A binder for this site has to handle greasy and charged groups at close quarters. The target is a GNAT family N-acetyltransferase from Thalassotalea, and the surface in question is pieced together from a helix, strands and loops. Aromatic rings and a proline lie among acids, bases and exposed backbone, so covering the nonpolar parts risks cutting their polar neighbours off from water.

Nobody has made or assayed these binders: all the structures are computed, and all the effects on binding are predictions.

Target sequence: MSDFFIETADKSDKKAIQRFYKQQRYSARFLGDDMTYLVRDNQDIIASVIISFKDSHSFLHALVVAECWQHQGLATKLLIECQKHYPRLICFCAPELSPLYTKNGFTAVSLIDLPEDLQLRFKAYRKNHELVPMIWRHCE

The starting design, a 68-residue minibinder: MSEEEREVLASMTEEEREFLLEWLKAYQREDNKKAFKLAKEARRKGSRRYKIIAAAAFKVARELEASR

Folding the sequences together gives this model.
Amino acid sequence: MSDFFIETADKSDKKAIQRFYKQQRYSARFLGDDMTYLVRDNQDIIASVIISFKDSHSFLHALVVAECWQHQGLATKLLIECQKHYPRLICFCAPELSPLYTKNGFTAVSLIDLPEDLQLRFKAYRKNHELVPMIWRHCE
Amino acid sequence: MSEEEREVLASMTEEEREFLLEWLKAYQREDNKKAFKLAKEARRKGSRRYKIIAAAAFKVARELEASR
């Protein structure tokens, strides 16, 4: 099995990233300052995650691995890459994905423990999704 | 640690060492604003060297926490 490298996306990758998320039927929004980390097989994006910065927090979202590439450690590789750049990460995850995040050092928190902006964002997201807020910190 | 990683760390310029130190400070202080700024700076420079340096900062920060 080939080793996969994590790339940091730049502006030239925007169209390819949007196409990837559309192909995976995932609604991802790109903000101008967002950081995106990718895995490619040749020229094709096969996994991606987005980090948004808001109110002193790094919000990890849109962690998606193409279906035929799942269960090969790519999600874990992307999470570890983010942990190398950000000393604290917050995410909203589907409950069935909680084991992935927990194995990588995230812990579930209650909504009230989130910063106010992320509380509002969580409420907006959960209108259409069942989600669990989780936090990772490098010091734990 | 790969041979490339060792070569990069052994050959850091003064600017690269300052980047490493600022990254370590961001981790120690849990300063996400600084970390995000540094991540954008590394992306703008487009260098694999800065990715390796950030990974080294992460490893050092974890070792310091483990020794407490």

At the start, the binder's second helix lies against the target's stretch from Gln83 to Pro87, and the loop after it reaches Arg88 and Arg137. The third helix covers the target's Asp33, Phe53 and Tyr86, while the fourth runs past Glu81 and Lys84 toward Cys139. At each step, a script makes one or more swaps in the best design so far, and the variant is compared with that design.

## Step 1: W23F+E30D+N32E

Together, W23F+E30D+N32E come out far behind in the prediction. In the starting binder, Trp23 rests on the target's His85, Glu30 forms salt bridges with Arg88 and Arg137, and Asn32 hydrogen-bonds to the backbone of Arg88. The variant has no reliable placement on the target. Aspartate has less reach than glutamate, and glutamate lacks asparagine's hydrogen-bond donor, but the blame cannot be divided among the swaps.

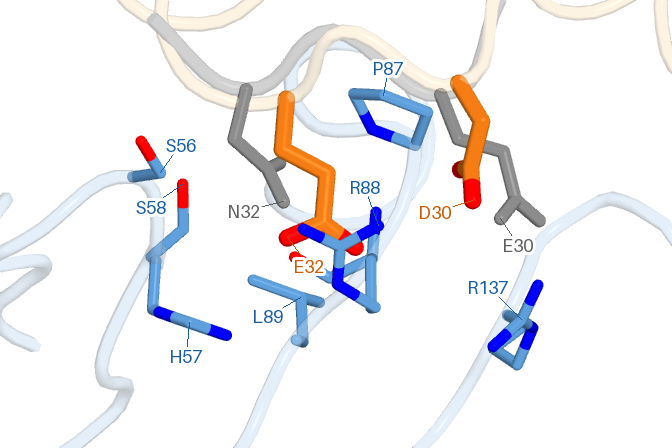
N32E and E30D, overlaid on the earlier pose near the target's Ser56, Ser58, Arg88 and Arg137, with old side chains gray, new ones orange and target residues blue. In every panel, a dashed line is a polar contact in that particular model; only those that persist from model to model count as bonds in the text.

## Step 2: E30W

On its own, E30W is predicted to be severely damaging. The binder gives up the acid that pairs with the target's Arg88 and Arg137, and no convincing complex emerges. Tryptophan can stack against arginine, but here that apparently cannot make up for the lost charge and added bulk.

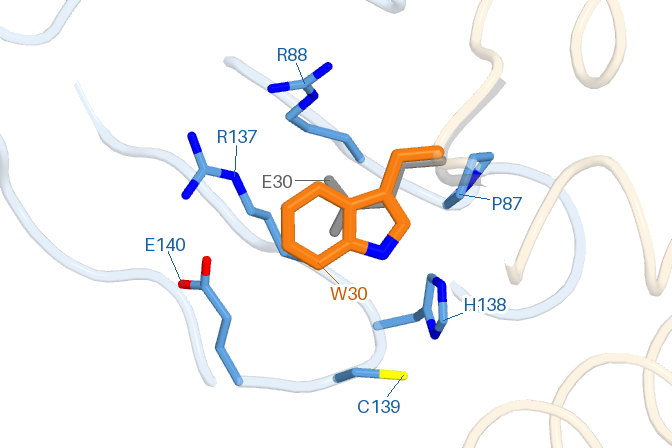
E30W beside the target's Pro87, Arg88 and Arg137.

## Step 3: A54L

A54L puts the design far behind in the prediction. The binder's Ala54 only grazes the target's Lys84 and His85, and with leucine there the binding arrangement becomes uncertain. The larger side chain may not fit among its neighbours in this design, though the contacts do not establish that.

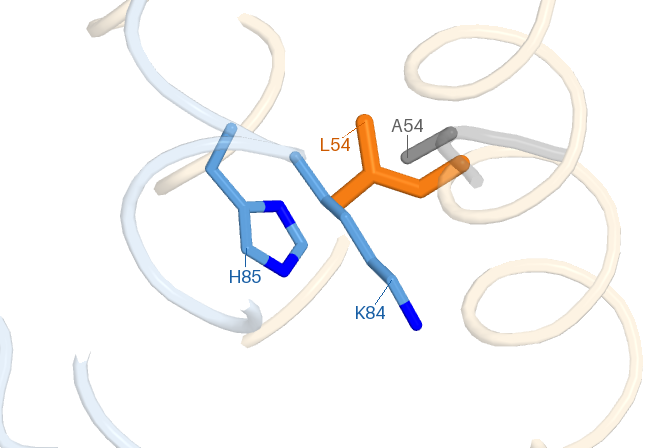
A54L, overlaid on the earlier pose by the target's Lys84 and His85.

## Step 4: E65W

The swap E65W is predicted to be tolerated, with essentially no change. The binder's Glu65 lies against the target's His138 and Cys139, whereas tryptophan keeps to Cys139 and hydrogen-bonds to its backbone. Elsewhere, the binder's Lys51 gains contact with His85 and its Asn32 stops resting on Arg88. The gains and losses seem to cancel, and Glu65 stays.

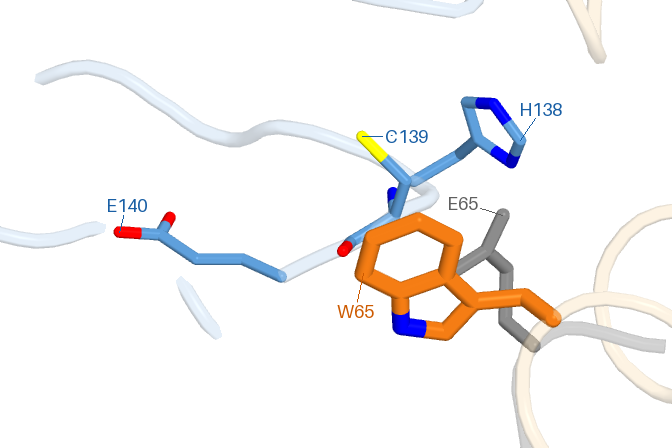
E65W next to the target's His138, Cys139 and Glu140.

## Step 5: A55I

With A55I, the design comes out behind in the prediction. Isoleucine presses against the target's Lys84, which alanine only brushed. The binder's Arg62 also gains a hydrogen bond to the His138 backbone, while its Ala35 loses contact with Tyr86. A greasy side chain offers nothing to lysine's charged tip, which may be why the extra contact does not pay.

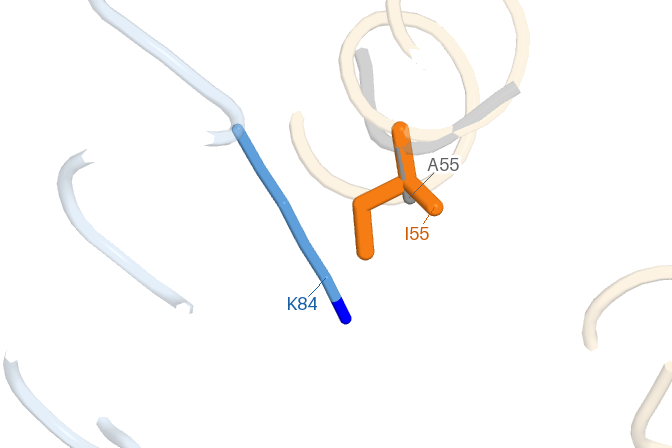
A55I beside the target's Lys84.

## Step 6: Y27M+F36H+A55D

The combination Y27M+F36H+A55D comes out ahead in the prediction and becomes the best design so far. At binder position 27, methionine gives up tyrosine's hydrogen bonds to the target backbone from Gln83 to Tyr86, but still lies against Tyr86, Pro87 and His138. The new His36 covers less surface than phenylalanine did, yet it hydrogen-bonds to the target's Asp33 and Tyr86 while staying against Phe53. Asp55 forms a salt bridge with the target's Lys84, at the price of sitting near the like charge of Glu81.

Nearby, the binder's Glu30 settles against Pro87 and Arg88, its Asn32 gains a hydrogen bond to the Ser56 backbone, and its Trp23 leaves His85. Better matching of polar groups is a plausible reason for the gain, but no single swap can claim it.

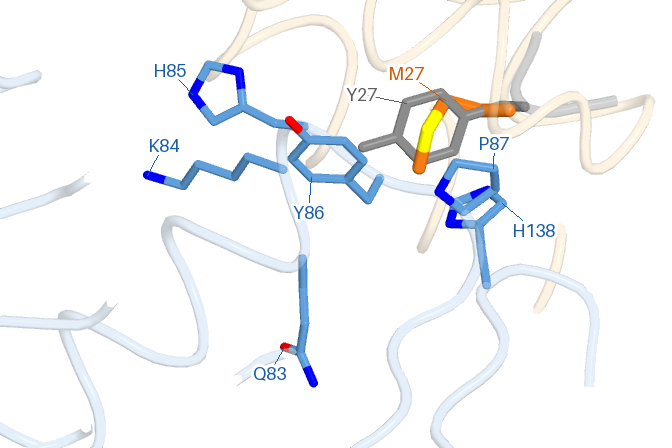
Y27M among the target's Lys84, His85, Tyr86, Pro87 and His138.

## Step 7: F58D

F58D is predicted to be damaging. The binder's Phe58 lies across the target's Gln83 and Lys84, and aspartate keeps only the lysine contact, without forming a salt bridge. The bond from the binder's Asn32 to the Ser56 backbone also goes. This spot seems to favor a ring covering the carbon-rich stems of these polar residues over another charge.

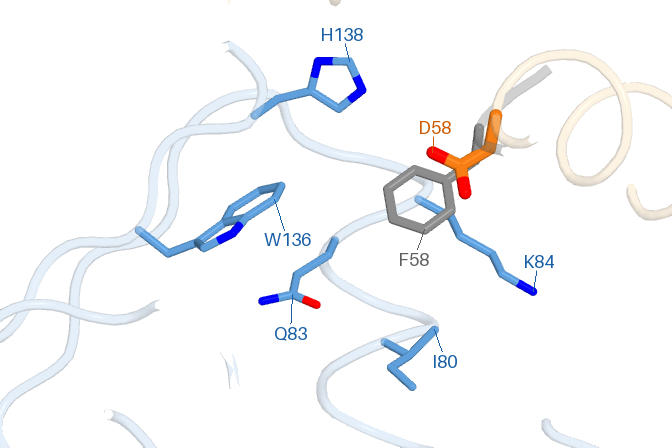
F58D near the target's Gln83, Lys84 and Trp136.

## Step 8: N32W

The prediction leaves N32W far behind. The binder's Asn32 hydrogen-bonds to the target's Ser58 and to the backbone of Ser56 and Arg88, while nestling against Pro87. With tryptophan, the binder finds no dependable position. A small amide can both donate and accept hydrogen bonds in a tight space, and a large ring probably cannot stand in for it.

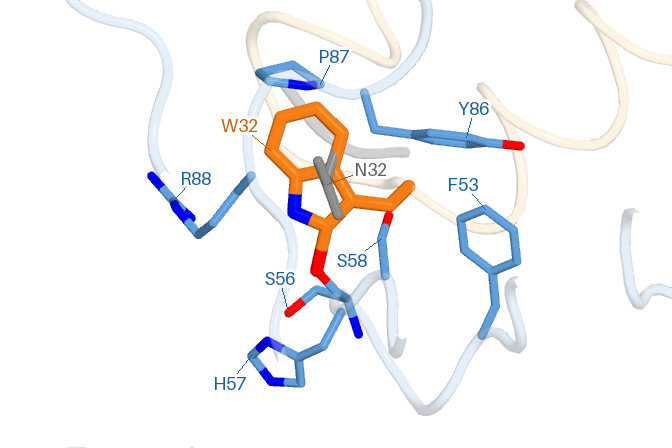
N32W among the target's Ser56, Ser58, Pro87 and Arg88.

## Step 9: M27A

Trimming the side chain with M27A is predicted to be highly damaging. The binder's methionine reaches the target's Tyr86, Pro87 and His138, but alanine only skims the last two. The binder's Trp23 returns to His85, while its Glu30 loses Pro87 and its Asn32 loses the Ser56 bond. A long side chain at position 27 appears both to fill space and to steady neighbouring contacts.

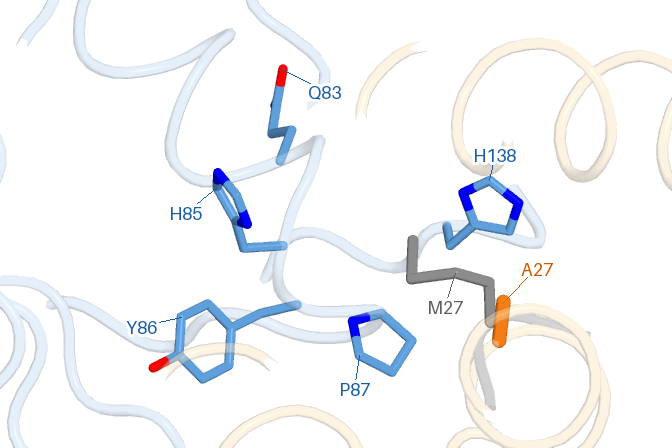
M27A facing the target's Tyr86, Pro87 and His138.

## Step 10: M27L+K40I+E65Q

M27L+K40I+E65Q comes out well behind in the prediction, by a large margin. Of methionine's partners on the target, Leu27 keeps only Pro87. Ile40 touches the target's Asp33 but cannot form lysine's salt bridge, and Gln65 adds His138 to the existing Cys139 contact. The binder's Asn32 again loses its Ser56 bond. Shorter reach at position 27 and the lost charge pair are both reasonable suspects.

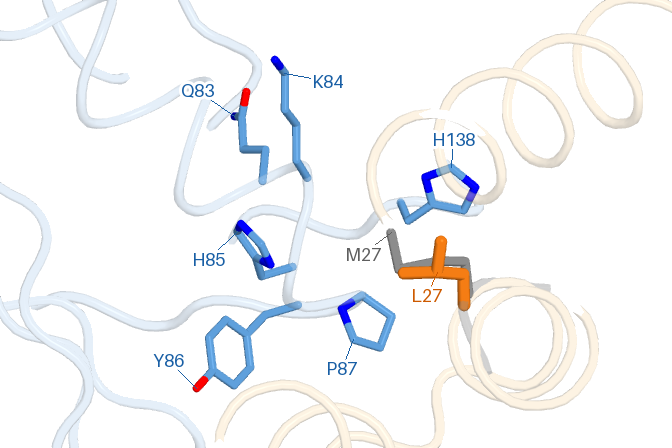
M27L near the target's Tyr86, Pro87 and His138.

## Step 11: W23M

W23M is predicted to be advantageous, and it joins the best design so far. The binder's Trp23 had been leaning on the target's Lys84 and hydrogen-bonding to its backbone, whereas methionine hardly reaches it. Elsewhere, the binder's Ala39 meets the target's Met35, and the backbone of its Ala61 bonds to His138. The local contacts do not explain the gain, but a slimmer, more flexible side chain may let the helices seat better.

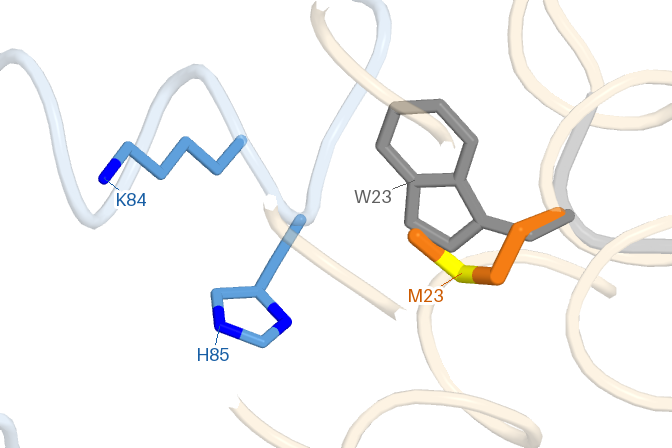
W23M beside the target's Lys84 and His85.

## Step 12: K40R+K51V+F58R

The set K40R+K51V+F58R is predicted to be very damaging. Before the swaps, the binder's Lys40 pairs with the target's Asp33, its Lys51 pairs with Glu81 and bonds to the Ile6 backbone, and its Phe58 covers Gln83 and Lys84. Afterwards there is no trustworthy complex to inspect. Arginine might preserve the Asp33 pairing, but valine cannot make Lys51's polar contacts, and Arg58 would bring positive charge up to Lys84. Their separate effects are unknown.

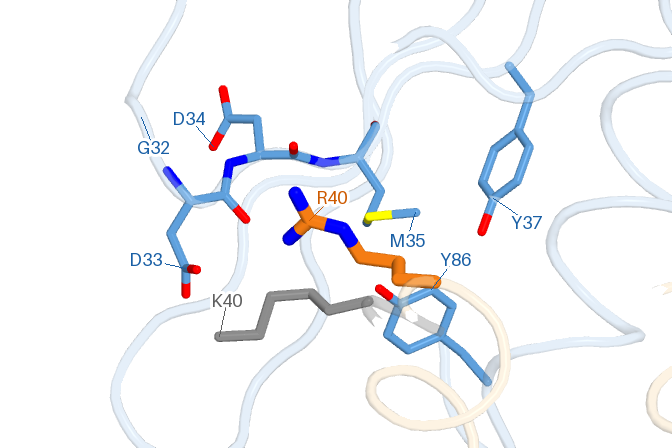
K40R, overlaid on the earlier pose near the target's Asp33, Asp34 and Met35.

## Step 13: D31V+K33I+D55T

In the prediction, D31V+K33I+D55T falls far behind. The binder's Asp31 lies at the fringe of the target's Pro87, its Lys33 rests on Phe53, and its Asp55 pairs with Lys84. All become uncharged, branched residues, and the variant has no well-defined docking position. Losing the Lys84 salt bridge could matter, as could changes to the binder's own loop and helices.

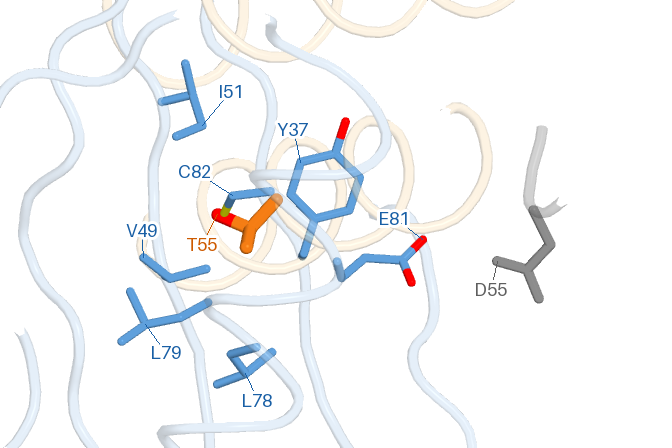
D55T, overlaid on the earlier pose, with target residues including Leu78, Glu81 and Cys82.

## Step 14: E30Y

E30Y is predicted to do heavy damage. The binder's Glu30 lies along the target's Pro87 and Arg88 and pairs with Arg88 and Arg137, and with tyrosine no credible complex forms. As with tryptophan in step 2, a neutral ring seems a poor replacement for an acid facing arginines, even when it carries a hydroxyl.

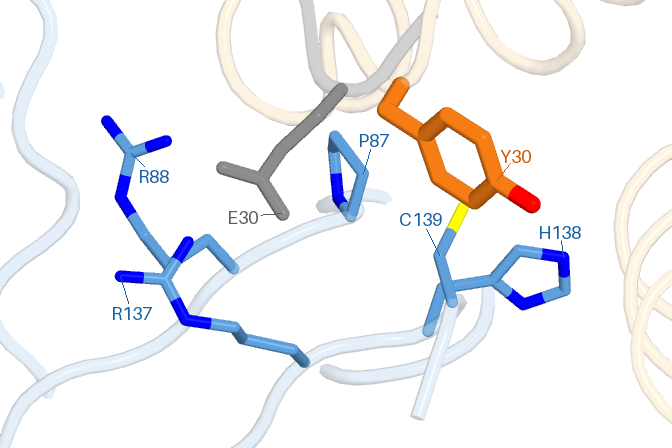
E30Y, overlaid on the earlier pose by the target's Pro87, Arg88 and Arg137.

## Step 15: A35I+A39K+R48T

A35I+A39K+R48T also comes out far behind in the prediction. The binder's Ala35 sits against the target's Tyr86 and Pro87, its Ala39 against Met35 and Tyr86, and its Arg48 just brushes Phe5. The variant cannot be placed with any assurance. Alanines touching the target imply a closely approaching helix, which larger residues might push away, although neither enlargement is tested alone.

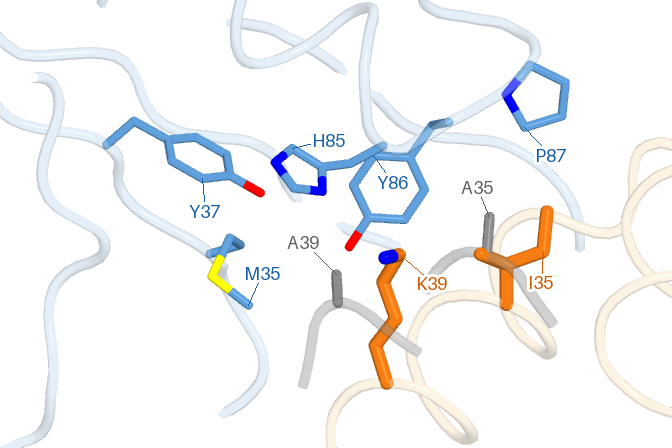
A39K and A35I by the target's Met35, Tyr86 and Pro87.

## Step 16: F58W

Enlarging the ring with F58W is predicted to be strongly damaging. Phenylalanine at this binder position covers the target's Gln83 and Lys84, while the tryptophan variant has no settled binding mode. Taken with step 7, this suggests that the spot is sensitive to size and shape as well as polarity.

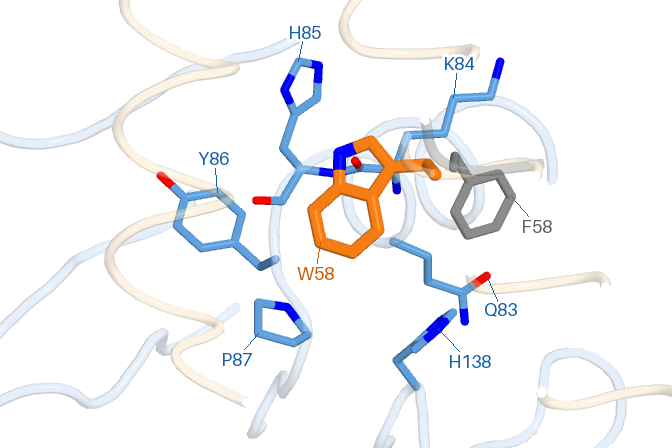
F58W, overlaid on the earlier pose near the target's Gln83, Lys84 and His138.

## Step 17: A54L

This time A54L comes out ahead in the prediction, and it enters the best design so far. Where the binder's alanine scarcely met the target's His85, leucine lies against both Lys84 and His85. The binder's Met23 now touches His85 too.

The same swap was far behind in step 3, before W23M+Y27M+F36H+A55D were in place. Tryptophan and tyrosine at binder positions 23 and 27 then occupied the surface around His85, so replacing them may have made room for leucine. That explanation is an inference, but the predicted effect clearly depends on the rest of the binder.

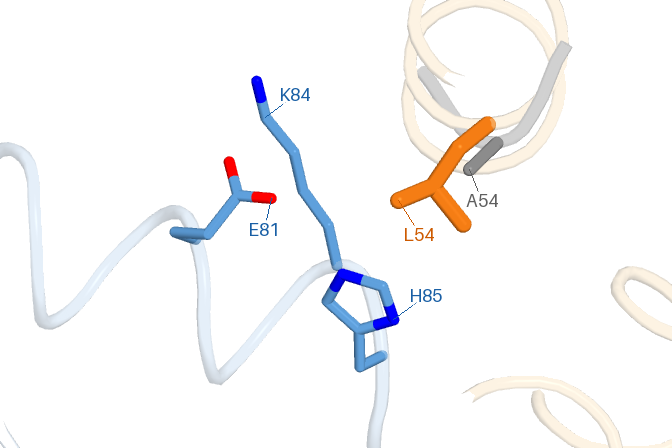
A54L next to the target's Glu81, Lys84 and His85.

## Step 18: D31K

The charge reversal D31K lands far behind in the prediction. The binder's Asp31 has only a glancing contact with the target's Pro87, yet the lysine variant yields no reliable complex. So light a contact does not explain the result. Aspartate may help shape the binder's loop, or lysine may be unwelcome near the target's arginines.

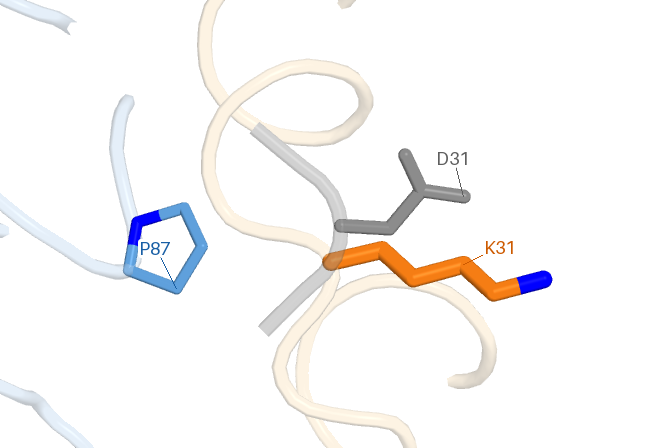
D31K, overlaid on the earlier pose beside the target's Pro87.

## Step 19: H36M

H36M is predicted to be seriously damaging. The binder's His36 hydrogen-bonds to the target's Asp33 and Tyr86 and rests against Phe53, and methionine leaves the binding geometry unresolved. Since phenylalanine gave a defined complex in the starting design, lost hydrogen bonds may be only part of the reason. A flat ring could matter too.

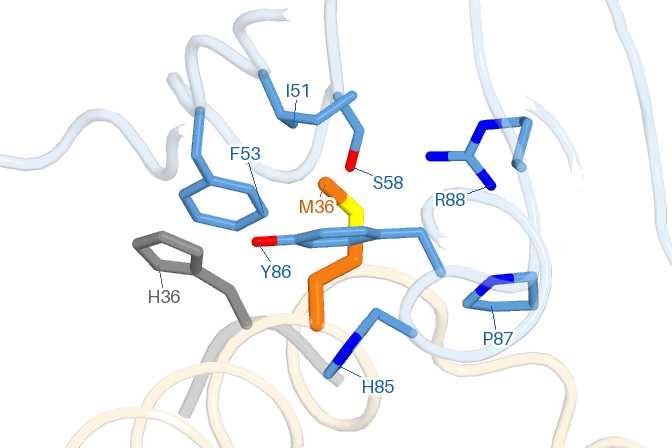
H36M, overlaid on the earlier pose near the target's Ile51, Phe53 and Tyr86.

## What this target wants

The best design overall is the one from step 17, carrying W23M+Y27M+F36H+A54L+A55D. It comes out far ahead of the start in the prediction, and its interface is modelled with confidence.

Final sequence: MSEEEREVLASMTEEEREFLLEMLKAMQREDNKKAHKLAKEARRKGSRRYKIILDAAFKVARELEASR

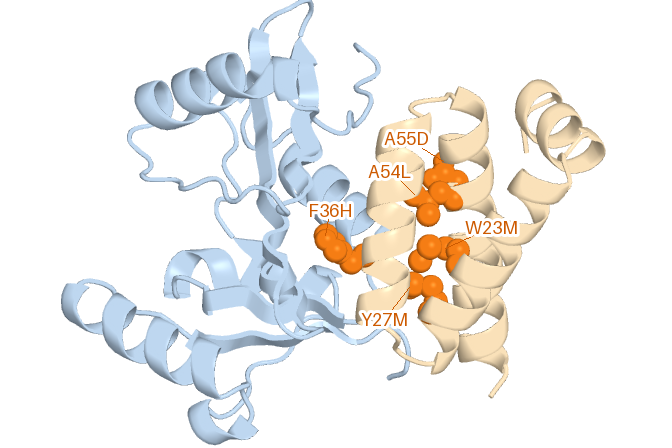
The final complex, with the target pale blue, the binder pale orange and the side chains that differ from the start as orange spheres.

The predictions favor precise polar contacts around the target's Tyr86, Pro87 and Arg88. On the binder, that means glutamate at position 30 facing Arg88 and Arg137, a small amide at 32 for the serines and exposed backbone, and a ring at 36, where histidine also bonds to the target's Asp33 and Tyr86.

Along the target's stretch from Gln83 to Pro87, they favor nonpolar side chains of carefully matched size: flexible methionines at binder positions 23 and 27, phenylalanine at 58, and leucine at 54 once its surroundings allow it. The favored design also pairs its Lys40 with the target's Asp33, its Lys51 with Glu81 and its Asp55 with Lys84, and keeps alanines at 35 and 39, though the support for these choices comes largely from combined swaps. Binder position 65 looks more forgiving.

The predictions argue against large rings at binder positions 30 and 32, a short side chain at 27, lysine at 31, methionine at 36, isoleucine at 55, and aspartate or tryptophan at 58. They also favor judging a swap together with its neighbours, since the leucine that sets one design back can move a later one ahead.